This site on a winged helix DNA-binding protein from Eubacteriales poses a problem of mixed chemistry. Its helices present aliphatic and aromatic side chains alongside charged ones and exposed backbone, so a binder must cover greasy surface without stranding polar groups. Ours is a nanobody of 125 residues. All structures and binding effects here are inferred by computation, not observed.

Target sequence: MEKNMPAADSIEAYRAVYWGLEALYGLCAKACGLSEMEYWVLLSLHDGVETQSAISGVLGVSRQTVNSACKLLVKKGLLSMEALEDNLRVKHMRLTEAGQQFVQDYMEEIFRIEEDVWRAFSQAERAALVSLTRKYSALMQAALEKKK

Starting nanobody: QVQLQESGGGLVQPGGSLRLSCAASGLTSNIKNMGWFRQAPGKEREFVAMIIVFIGSTDYADSVKGRFTISRDNGKNTVYLQMDSLKPEDTAVYYCAALLRISLNIGDEYRYDSWGQGTQVTVSS

Structure prediction before any mutation:
Amino acid sequence: MEKNMPAADSIEAYRAVYWGLEALYGLCAKACGLSEMEYWVLLSLHDGVETQSAISGVLGVSRQTVNSACKLLVKKGLLSMEALEDNLRVKHMRLTEAGQQFVQDYMEEIFRIEEDVWRAFSQAERAALVSLTRKYSALMQAALEKKK
Amino acid sequence: QVQLQESGGGLVQPGGSLRLSCAASGLTSNIKNMGWFRQAPGKEREFVAMIIVFIGSTDYADSVKGRFTISRDNGKNTVYLQMDSLKPEDTAVYYCAALLRISLNIGDEYRYDSWGQGTQVTVSS
């Protein structure tokens, strides 16, 4: 008899599922030989988000955290930073040729795995997962903004 | 499609050092990771070290951390295992292995696609 197990629809059960999924993505980053922040920075660049400020906004972390990950990625030869001629204060980050090859060889394999997982869901389940996750995020954000 | 050849094994005294090499040939552009496993007599094969070939990131079994160093050449077709401060319990056949796909568990020998024939390391006084 399992006493003290949270109900299947409890916030505790949701948190456990959420942290389990987060841990899986941590393992994905490790499988690529990257820290989680390095992984998410590269994914952001792949998706067309090209400045440290924009990446900081997307990931919800400080610009300094993004900058530290970017420096490590530059040292690995995977990205470069360049100033635009019109605005020398804003540096665009670009995947190098090696960085593009790395994303293709390592990260795109994970993307294909995600696609296979996604295909195992029905269309209704996929739509529900996206809409319910968006709803949870919006309600959390609104609740946090109401607190003093 | 990938062949692996180890070299550098031998007999060494406790506290000594050896350097193992693993040369890969064939479709080496498909290799994502290379690693070392070892098998002592009567024991299961166990993970030792691995390297992400493209960027050089490494990982180690706890039992060898700080004593062994895995590295690669610039062409990424040869991997080395520098073994320092060797102990009698490091005595084993050492196998090079290559992984051609992403694996979430680098210590799981069943995930590795290609294997060398092994090289004997004996640590004895």
């Amino acid at each position: 008899m399992e006493k003290n197990m949270p109900a299947a629809d409890s916030i505790e059960a949701y948190r456990a599922v959420y942290w389990g999924l987060e841990a899986l993505y941590g393992l994905c980053a490790k499988a690529c030989g990257l820290s989680e922040m390095e992984y998410w920075v590269l994914l952001s660049l792949h998706d067309g988000v090209e400045t440290q400020s924009a990446i900081s906004g997307v990931l919800g972390v400080s610009r300094q955290t993004v900058n530290s990950a970017c420096k490590l990625l530059v040292k690995k030869g995977l990205l470069s930073m360049e100033a635009l001629e019109d605005n020398l204060r804003v540096k665009h980050m670009r995947l190098t040729e090696a960085g593009q090859q790395f994303v293709q060889d390592y990260m795109e394999e994970i993307f294909r795995i995600e696609e296979d997982v996604w295909r195992a869901f029905s269309q209704a389940e996929r739509a529900a997962l996206v809409s319910l996750t968006r709803k949870y995020s919006a309600l959390m954000q609104a609740a946090l903004e109401k607190k003093k | 499609q990938v062949q692996l050849q180890e070299s550098g094994g031998g007999l060494v005294q406790p506290g000594g050092s050896l350097r193992l090499s693993c040369a890969a040939s064939g479709l080496t552009s498909n290799i994502k990771n290379m690693g070392w496993f070892r098998q002592a007599p009567g024991k299961e094969r166990e993970f030792v070290a691995m390297i992400i070939v493209f960027i050089g990131s490494t990982d180690y079994a706890d039992s060898v951390k700080g004593r062994f160093t895995i590295s690669r050449d610039n062409g990424k077709n040869t991997v080395y295992l520098q073994m320092d401060s060797l102990k009698p319990e490091d005595t084993a056949v050492y196998y090079c292995a290559a992984l051609l796909r992403i694996s979430l568990n680098i210590g799981d020998e069943y995930r590795y696609d290609s294997w060398g024939q092994g090289t004997q390391v004996t640590v004895s006084s």

Numbering runs sequentially along each chain, not by an antibody scheme. Substitutions are always in the binder, and target residues are labelled as such. Each round modifies the current lead, the best design so far, and is compared with it.

## Round 1: Ile52Ala

Ile52, in CDR2, rests against target Cys32 and Tyr106. Assuming the binder acquires Ile52Ala, the complex is predicted to be far less stable. No reliable pose emerges; alanine is probably too small to fill the space between those residues.

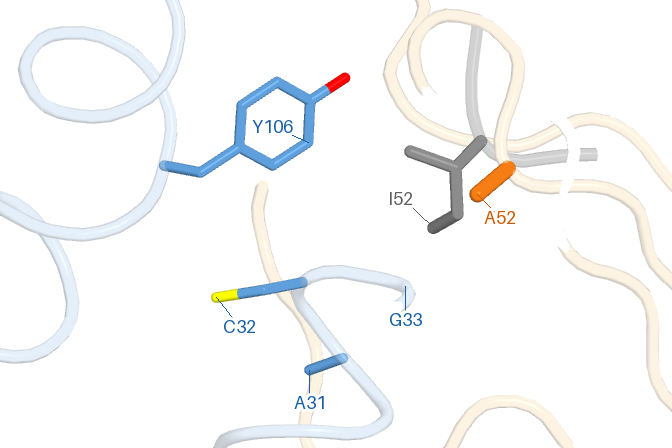
Ile52Ala near target Cys32 and Tyr106, with the old side chain gray, the new one orange and target residues blue. Each close-up shows one of several predicted models, with close polar atoms joined by dashes; the description keeps to bonds found in a majority of the models.

## Round 2: Ser57Gly

Ser57, also in CDR2, touches target Gly33 and hydrogen-bonds to its backbone. Under Ser57Gly, predicted binding worsens sharply, and the binder cannot be placed with confidence. Glycine lacks the hydroxyl and may also loosen the loop.

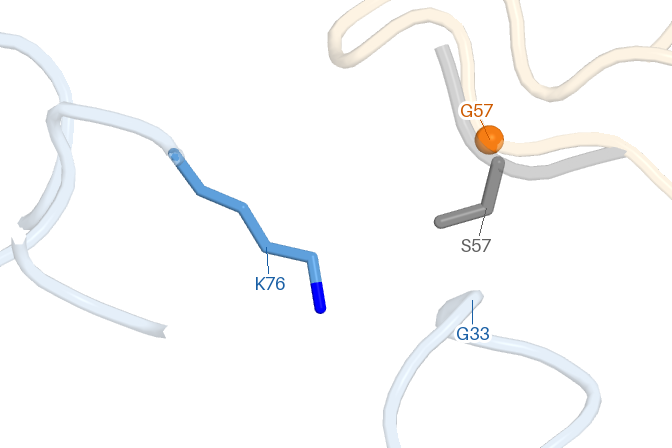
Ser57Gly near target Gly33 and Lys76.

## Round 3: Ile102Val and Tyr110Asp

In CDR3, Ile102 contacts target Tyr106 and Glu109, with a backbone hydrogen bond to the latter; Tyr110 makes no lasting contact. Per the model, binding after Ile102Val and Tyr110Asp moves neither up nor down appreciably. Valine keeps those interactions and Asp110 stays unengaged, suggesting that isoleucine's extra carbon matters little. The lead stands.

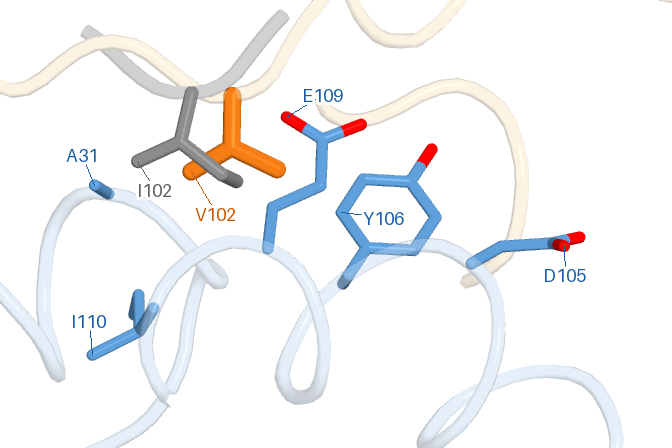
Ile102Val near target Tyr106, Glu109 and Ile110.

## Round 4: Ser57Trp and Leu104Phe

Ser57Trp replaces the serine bonded to target Gly33, and Leu104Phe replaces a CDR3 leucine lying on target Leu27 and Cys28. Together they lower predicted affinity greatly, leaving no dependable pose. Tryptophan may be too bulky so near the target backbone, though this pair cannot assign blame.

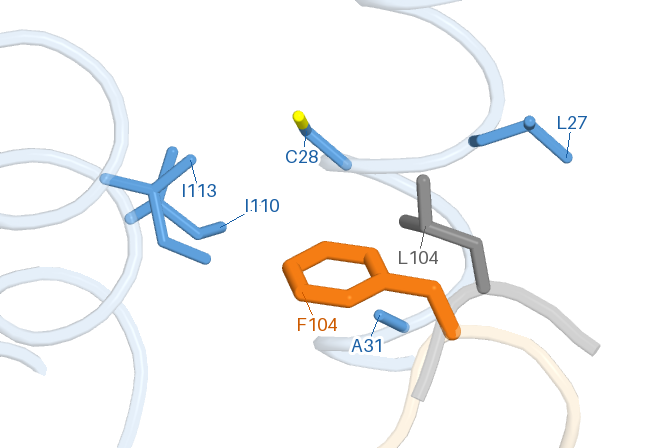
Leu104Phe near target Leu27, Cys28, Ala31 and Ile113.

## Round 5: Ile55Val and Leu104Phe

Ile55, in CDR2, touches target Gly33, Lys76, Leu78 and Phe102, while Leu104 covers target Leu27 and Cys28. In silico, Ile55Val with Leu104Phe should raise affinity, and both enter the lead.

Val55 gives up target Lys76, but Phe104 extends to target Ala31 and Ile113. Binder Lys32 loses its salt bridge to target Glu109 and trades a hydrogen bond to target Asp105 for packing. Broader hydrophobic burial plausibly outweighs these losses, although neither substitution is isolated here.

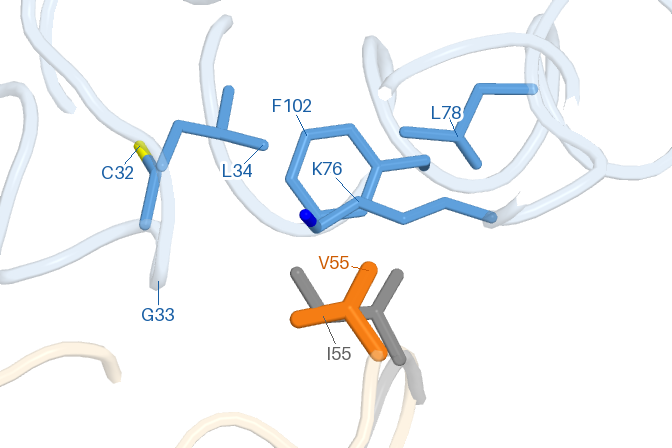
Ile55Val near target Gly33, Lys76, Leu78 and Phe102.

## Round 6: Phe54Tyr and Phe104Leu

Phe54, in CDR2, sits among target Leu78, Ala98, Gln101, Phe102 and Tyr106; Phe104 spans target Leu27, Cys28, Ala31 and Ile113. Carrying Phe54Tyr and Phe104Leu, the binder is expected to bind worse than the current lead. Tyr54 adds a hydrogen bond to the backbone of target Ala98, while Leu104 abandons target Ala31 and Ile113. The new bond apparently does not repay the lost packing.

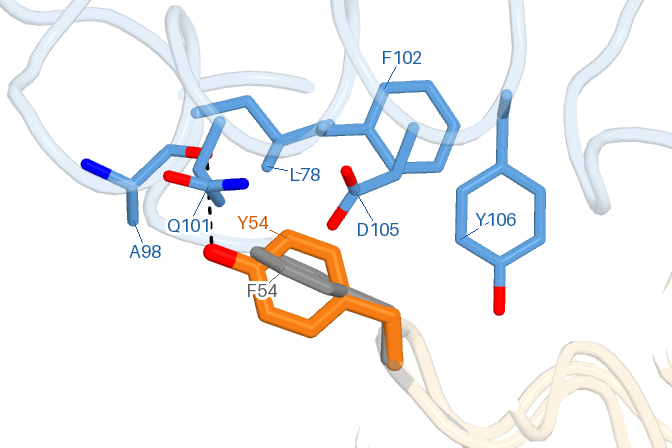
Phe54Tyr near target Ala98, Gln101, Phe102 and Tyr106.

## Round 7: Ile52Thr and Phe104Leu

Ile52 contacts target Cys32 and Tyr106, and Phe104 the hydrophobic patch around target Leu27. With Ile52Thr and Phe104Leu, the modelled complex becomes much less stable and has no trustworthy pose. Threonine's hydroxyl may suit this snug, nonpolar spot poorly, compounding the loss of the ring.

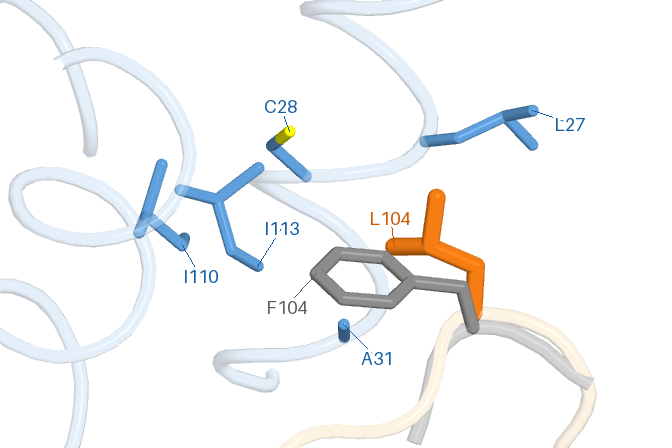
Phe104Leu near target Leu27, Cys28, Ala31 and Ile113.

## Round 8: Ile102Pro and Phe104Gly

Ile102 lies along target Tyr106, Glu109 and Ile110, beside the patch that Phe104 covers. For Ile102Pro with Phe104Gly, computed binding worsens greatly, and placement is uncertain. Proline constrains the backbone and glycine removes a whole side chain; either could unseat CDR3.

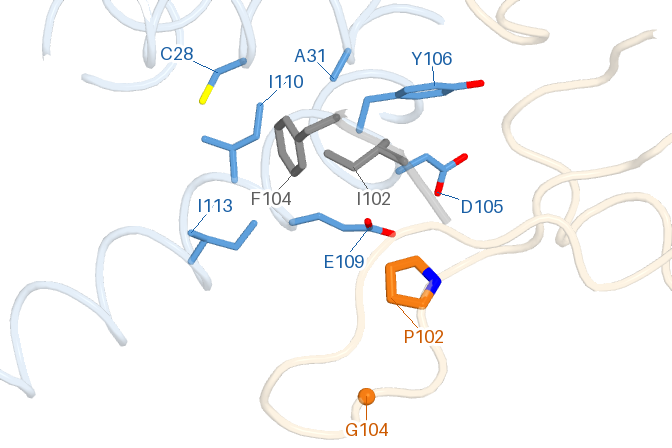
Ile102Pro and Phe104Gly laid onto the earlier design's pose, near target Cys28, Tyr106, Glu109 and Ile113.

## Round 9: Ile52Ala and Val53Asn

Ile52 leans on target Cys32 and Tyr106, which neighboring Val53 only grazes at the tyrosine. After Ile52Ala and Val53Asn, modelled binding moves steeply downward, with no convincing pose. Alanine alone did likewise in round 1, so we learn little about asparagine.

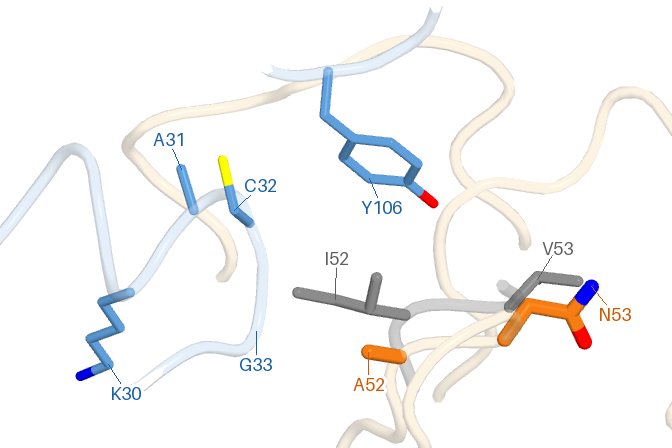
Ile52Ala and Val53Asn near target Cys32, Gly33 and Tyr106.

## Round 10: Lys32Leu and Val55Thr

Lys32, in CDR1, touches target Asp105 and Tyr106 and hydrogen-bonds to the tyrosine through its own backbone. Val55 contacts target Gly33, Leu78 and Phe102. Lys32Leu with Val55Thr cuts predicted affinity severely, and no pose is secure. Removing a positive charge near acidic residues could hurt, as could placing a hydroxyl against hydrophobic ones.

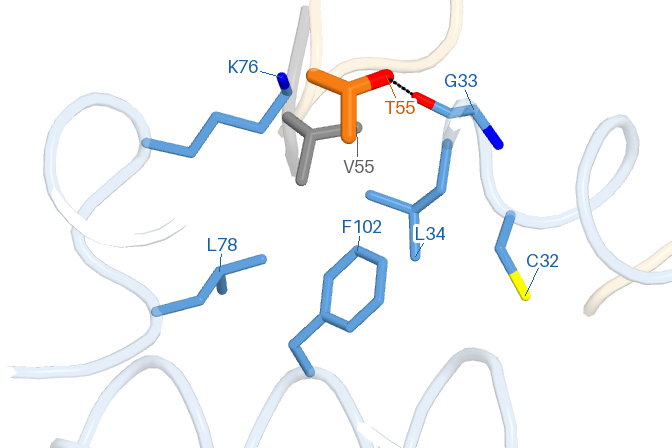
Val55Thr near target Gly33, Leu78 and Phe102.

## Round 11: Ile52Tyr

Here Ile52, against target Cys32 and Tyr106, changes alone. In silico, Ile52Tyr should leave affinity about the same, so the lead stands. Tyr52 leaves target Tyr106, lies along target Lys30 through Gly33 and hydrogen-bonds to the backbone of that lysine. It seems to exchange one set of contacts for a comparable one.

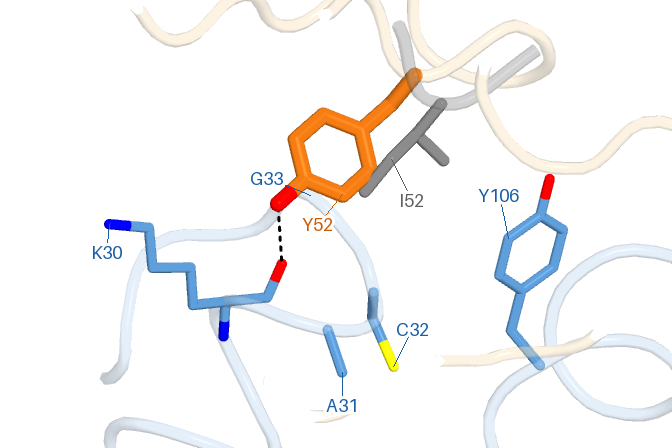
Ile52Tyr near target Lys30, Ala31, Cys32, Gly33 and Tyr106.

## Round 12: Asn33Tyr

Asn33, in CDR1, merely brushes target Tyr106. Carrying Asn33Tyr, the binder is predicted to bind better and becomes the current lead. Tyr33 hydrogen-bonds to the backbone of target Ala31, and binder Lys32 regains its salt bridge to target Glu109. The longer side chain likely reaches a partner that asparagine could not.

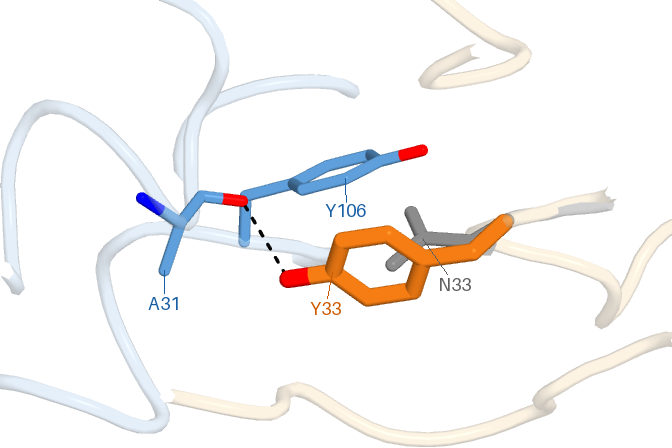
Asn33Tyr near target Ala31 and Tyr106.

## Round 13: Phe104Leu

Phe104 now contacts target Leu27, Cys28, Ala31, Ile110 and Ile113. Given Phe104Leu alone, the complex is expected to be less stable. Leucine retains only target Leu27. This isolates position 104 and suggests that the ring earns its place by covering the wider patch.

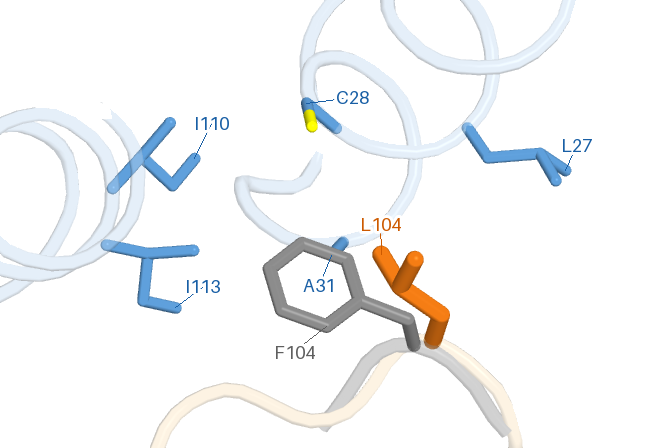
Phe104Leu near target Leu27, Cys28, Ala31, Ile110 and Ile113.

## Round 14: Ile31Leu and Ser103Trp

Ile31, in CDR1, scarcely reaches target Tyr106, and Ser103, in CDR3, skims target Ala31. With Ile31Leu and Ser103Trp, predicted binding worsens. Both new residues remain just as peripheral, so the contacts do not explain the decline.

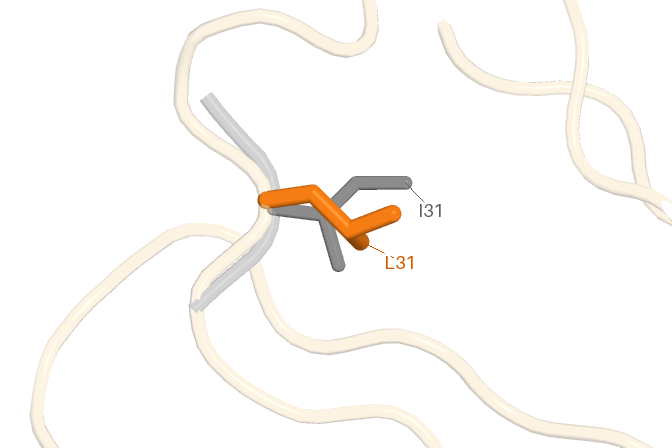
Ile31Leu, with no target residue close enough to be drawn.

## Round 15: Val55Tyr and Phe104Val

Val55 currently meets target Gly33, Lys76 and Phe102, while Phe104 fills its hydrophobic patch. Per the model, binding after Val55Tyr and Phe104Val moves far downward. Tyr55 hydrogen-bonds to the backbone of target Cys32 and Gly33, but binder Ser57 loses its hold on that glycine, and Val104 keeps only target Leu27. Both losses probably contribute.

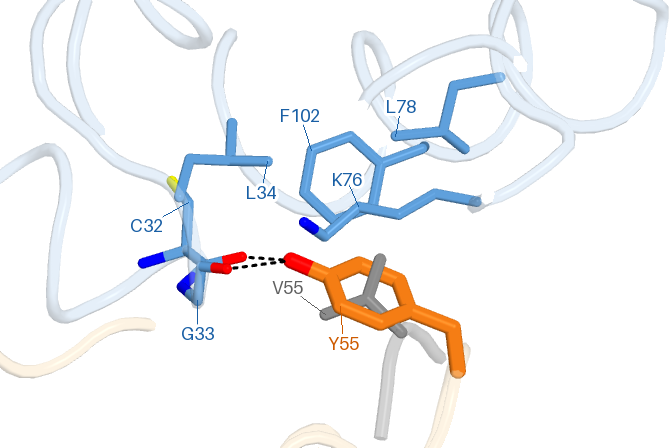
Val55Tyr near target Cys32, Gly33, Lys76 and Phe102.

## Round 16: Ile52Val and Asn105Glu

Ile52 now touches target Gly33 and Tyr106; Asn105, in CDR3, has no persistent partner. Ile52Val with Asn105Glu raises predicted affinity, and both are carried forward.

Val52 keeps the same neighbors and Glu105 stays unengaged. Elsewhere, binder Tyr33 settles against target Ala31 and the backbone of binder Phe54 hydrogen-bonds to target Tyr106, while the salt bridge to target Glu109 disappears. A subtle reseating may be responsible, but neither substitution can claim it alone.

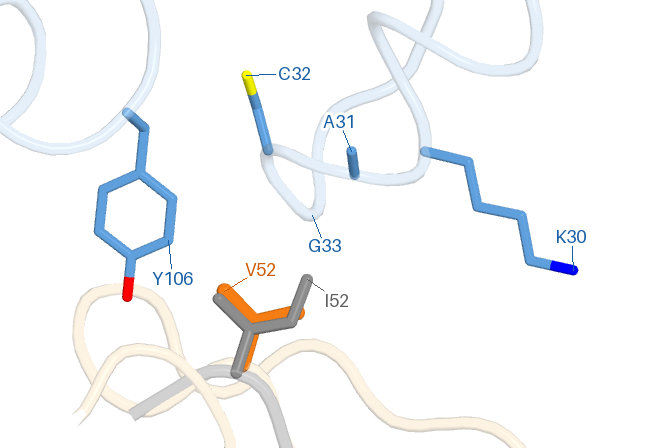
Ile52Val near target Cys32, Gly33 and Tyr106.

## Round 17: Phe54Ala and Ile106Leu

Phe54 contacts target Leu78, Ala98, Gln101, Phe102 and Tyr106; Ile106, in CDR3, just grazes target Lys30. In silico, Phe54Ala with Ile106Leu should barely alter affinity, and the lead stands. Ala54 retains only target Phe102 and Tyr106, including the backbone hydrogen bond, and Leu106 stays marginal. Binder Tyr33 gains contact with target Tyr106, which may compensate; the ring at 54 seems less essential than its many neighbors imply.

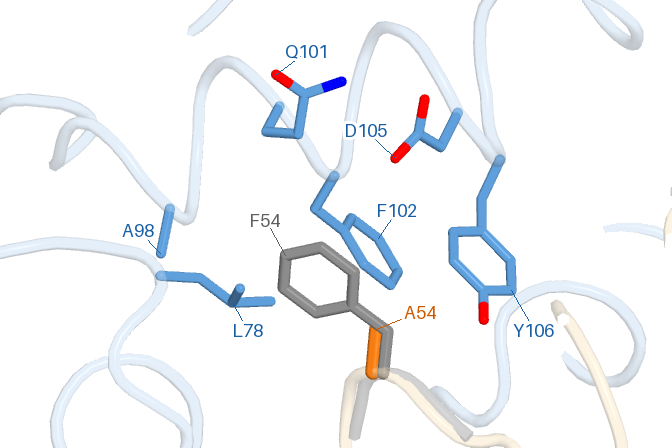
Phe54Ala near target Leu78, Ala98, Gln101, Phe102 and Tyr106.

## Round 18: Lys32Leu and Phe54Trp

Lys32 lies against target Asp105 and Tyr106, and Phe54 between target Leu78 and Tyr106. Carrying Lys32Leu and Phe54Trp, the binder is predicted to bind worse than the current lead. Leu32 preserves lysine's contacts without its charge, Trp54 loses target Leu78, and binder Phe104 slips off target Leu27. Lost electrostatic attraction or a shift caused by the larger ring could be responsible.

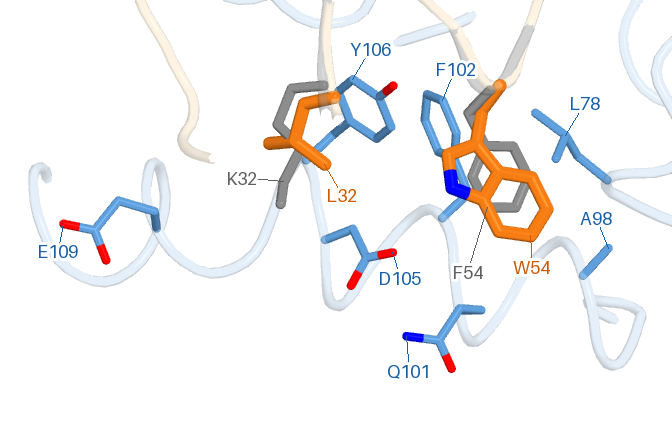
Phe54Trp and Lys32Leu near target Leu78, Phe102, Asp105, Tyr106 and Glu109.

## What the target asks of a binder

The best design is the lead from round 16, carrying Asn33Tyr, Ile52Val, Ile55Val, Leu104Phe and Asn105Glu. It is predicted to bind far better than the start, with moderate confidence in the modelled interface.

Final nanobody: QVQLQESGGGLVQPGGSLRLSCAASGLTSNIKYMGWFRQAPGKEREFVAMIVVFVGSTDYADSVKGRFTISRDNGKNTVYLQMDSLKPEDTAVYYCAALLRISFEIGDEYRYDSWGQGTQVTVSS

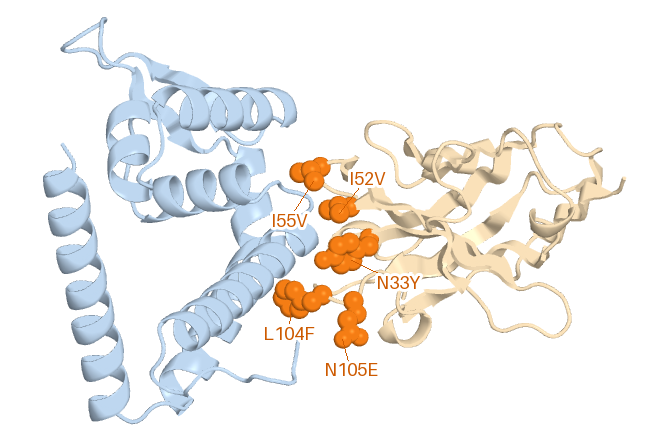
The whole final complex, with the target pale blue, the binder pale orange and side chains that differ from the start as orange spheres.

The predictions favor phenylalanine at binder position 104, covering the patch from target Leu27 to Ile113, and tyrosine at 33, reaching the backbone of target Ala31. Each is supported by a single substitution. Around target Gly33 and Tyr106, they favor compact, branched hydrophobes at binder positions 52, 55 and 102, though tyrosine is tolerated at 52, and a serine at 57 to bond with the target backbone. Binder position 54 accepts phenylalanine or, in one pairing, alanine. Binder Lys32 near target Asp105 is worth keeping, and binder Asp59 forms a salt bridge with target Lys30 that no round tests.

The predictions argue against alanine at 52, glycine at 57 and smaller side chains at 104. Threonine at 52 or 55, bulky rings at 55 or 57, tyrosine or tryptophan at 54 and proline at 102 are also suspect, but only on evidence from paired substitutions.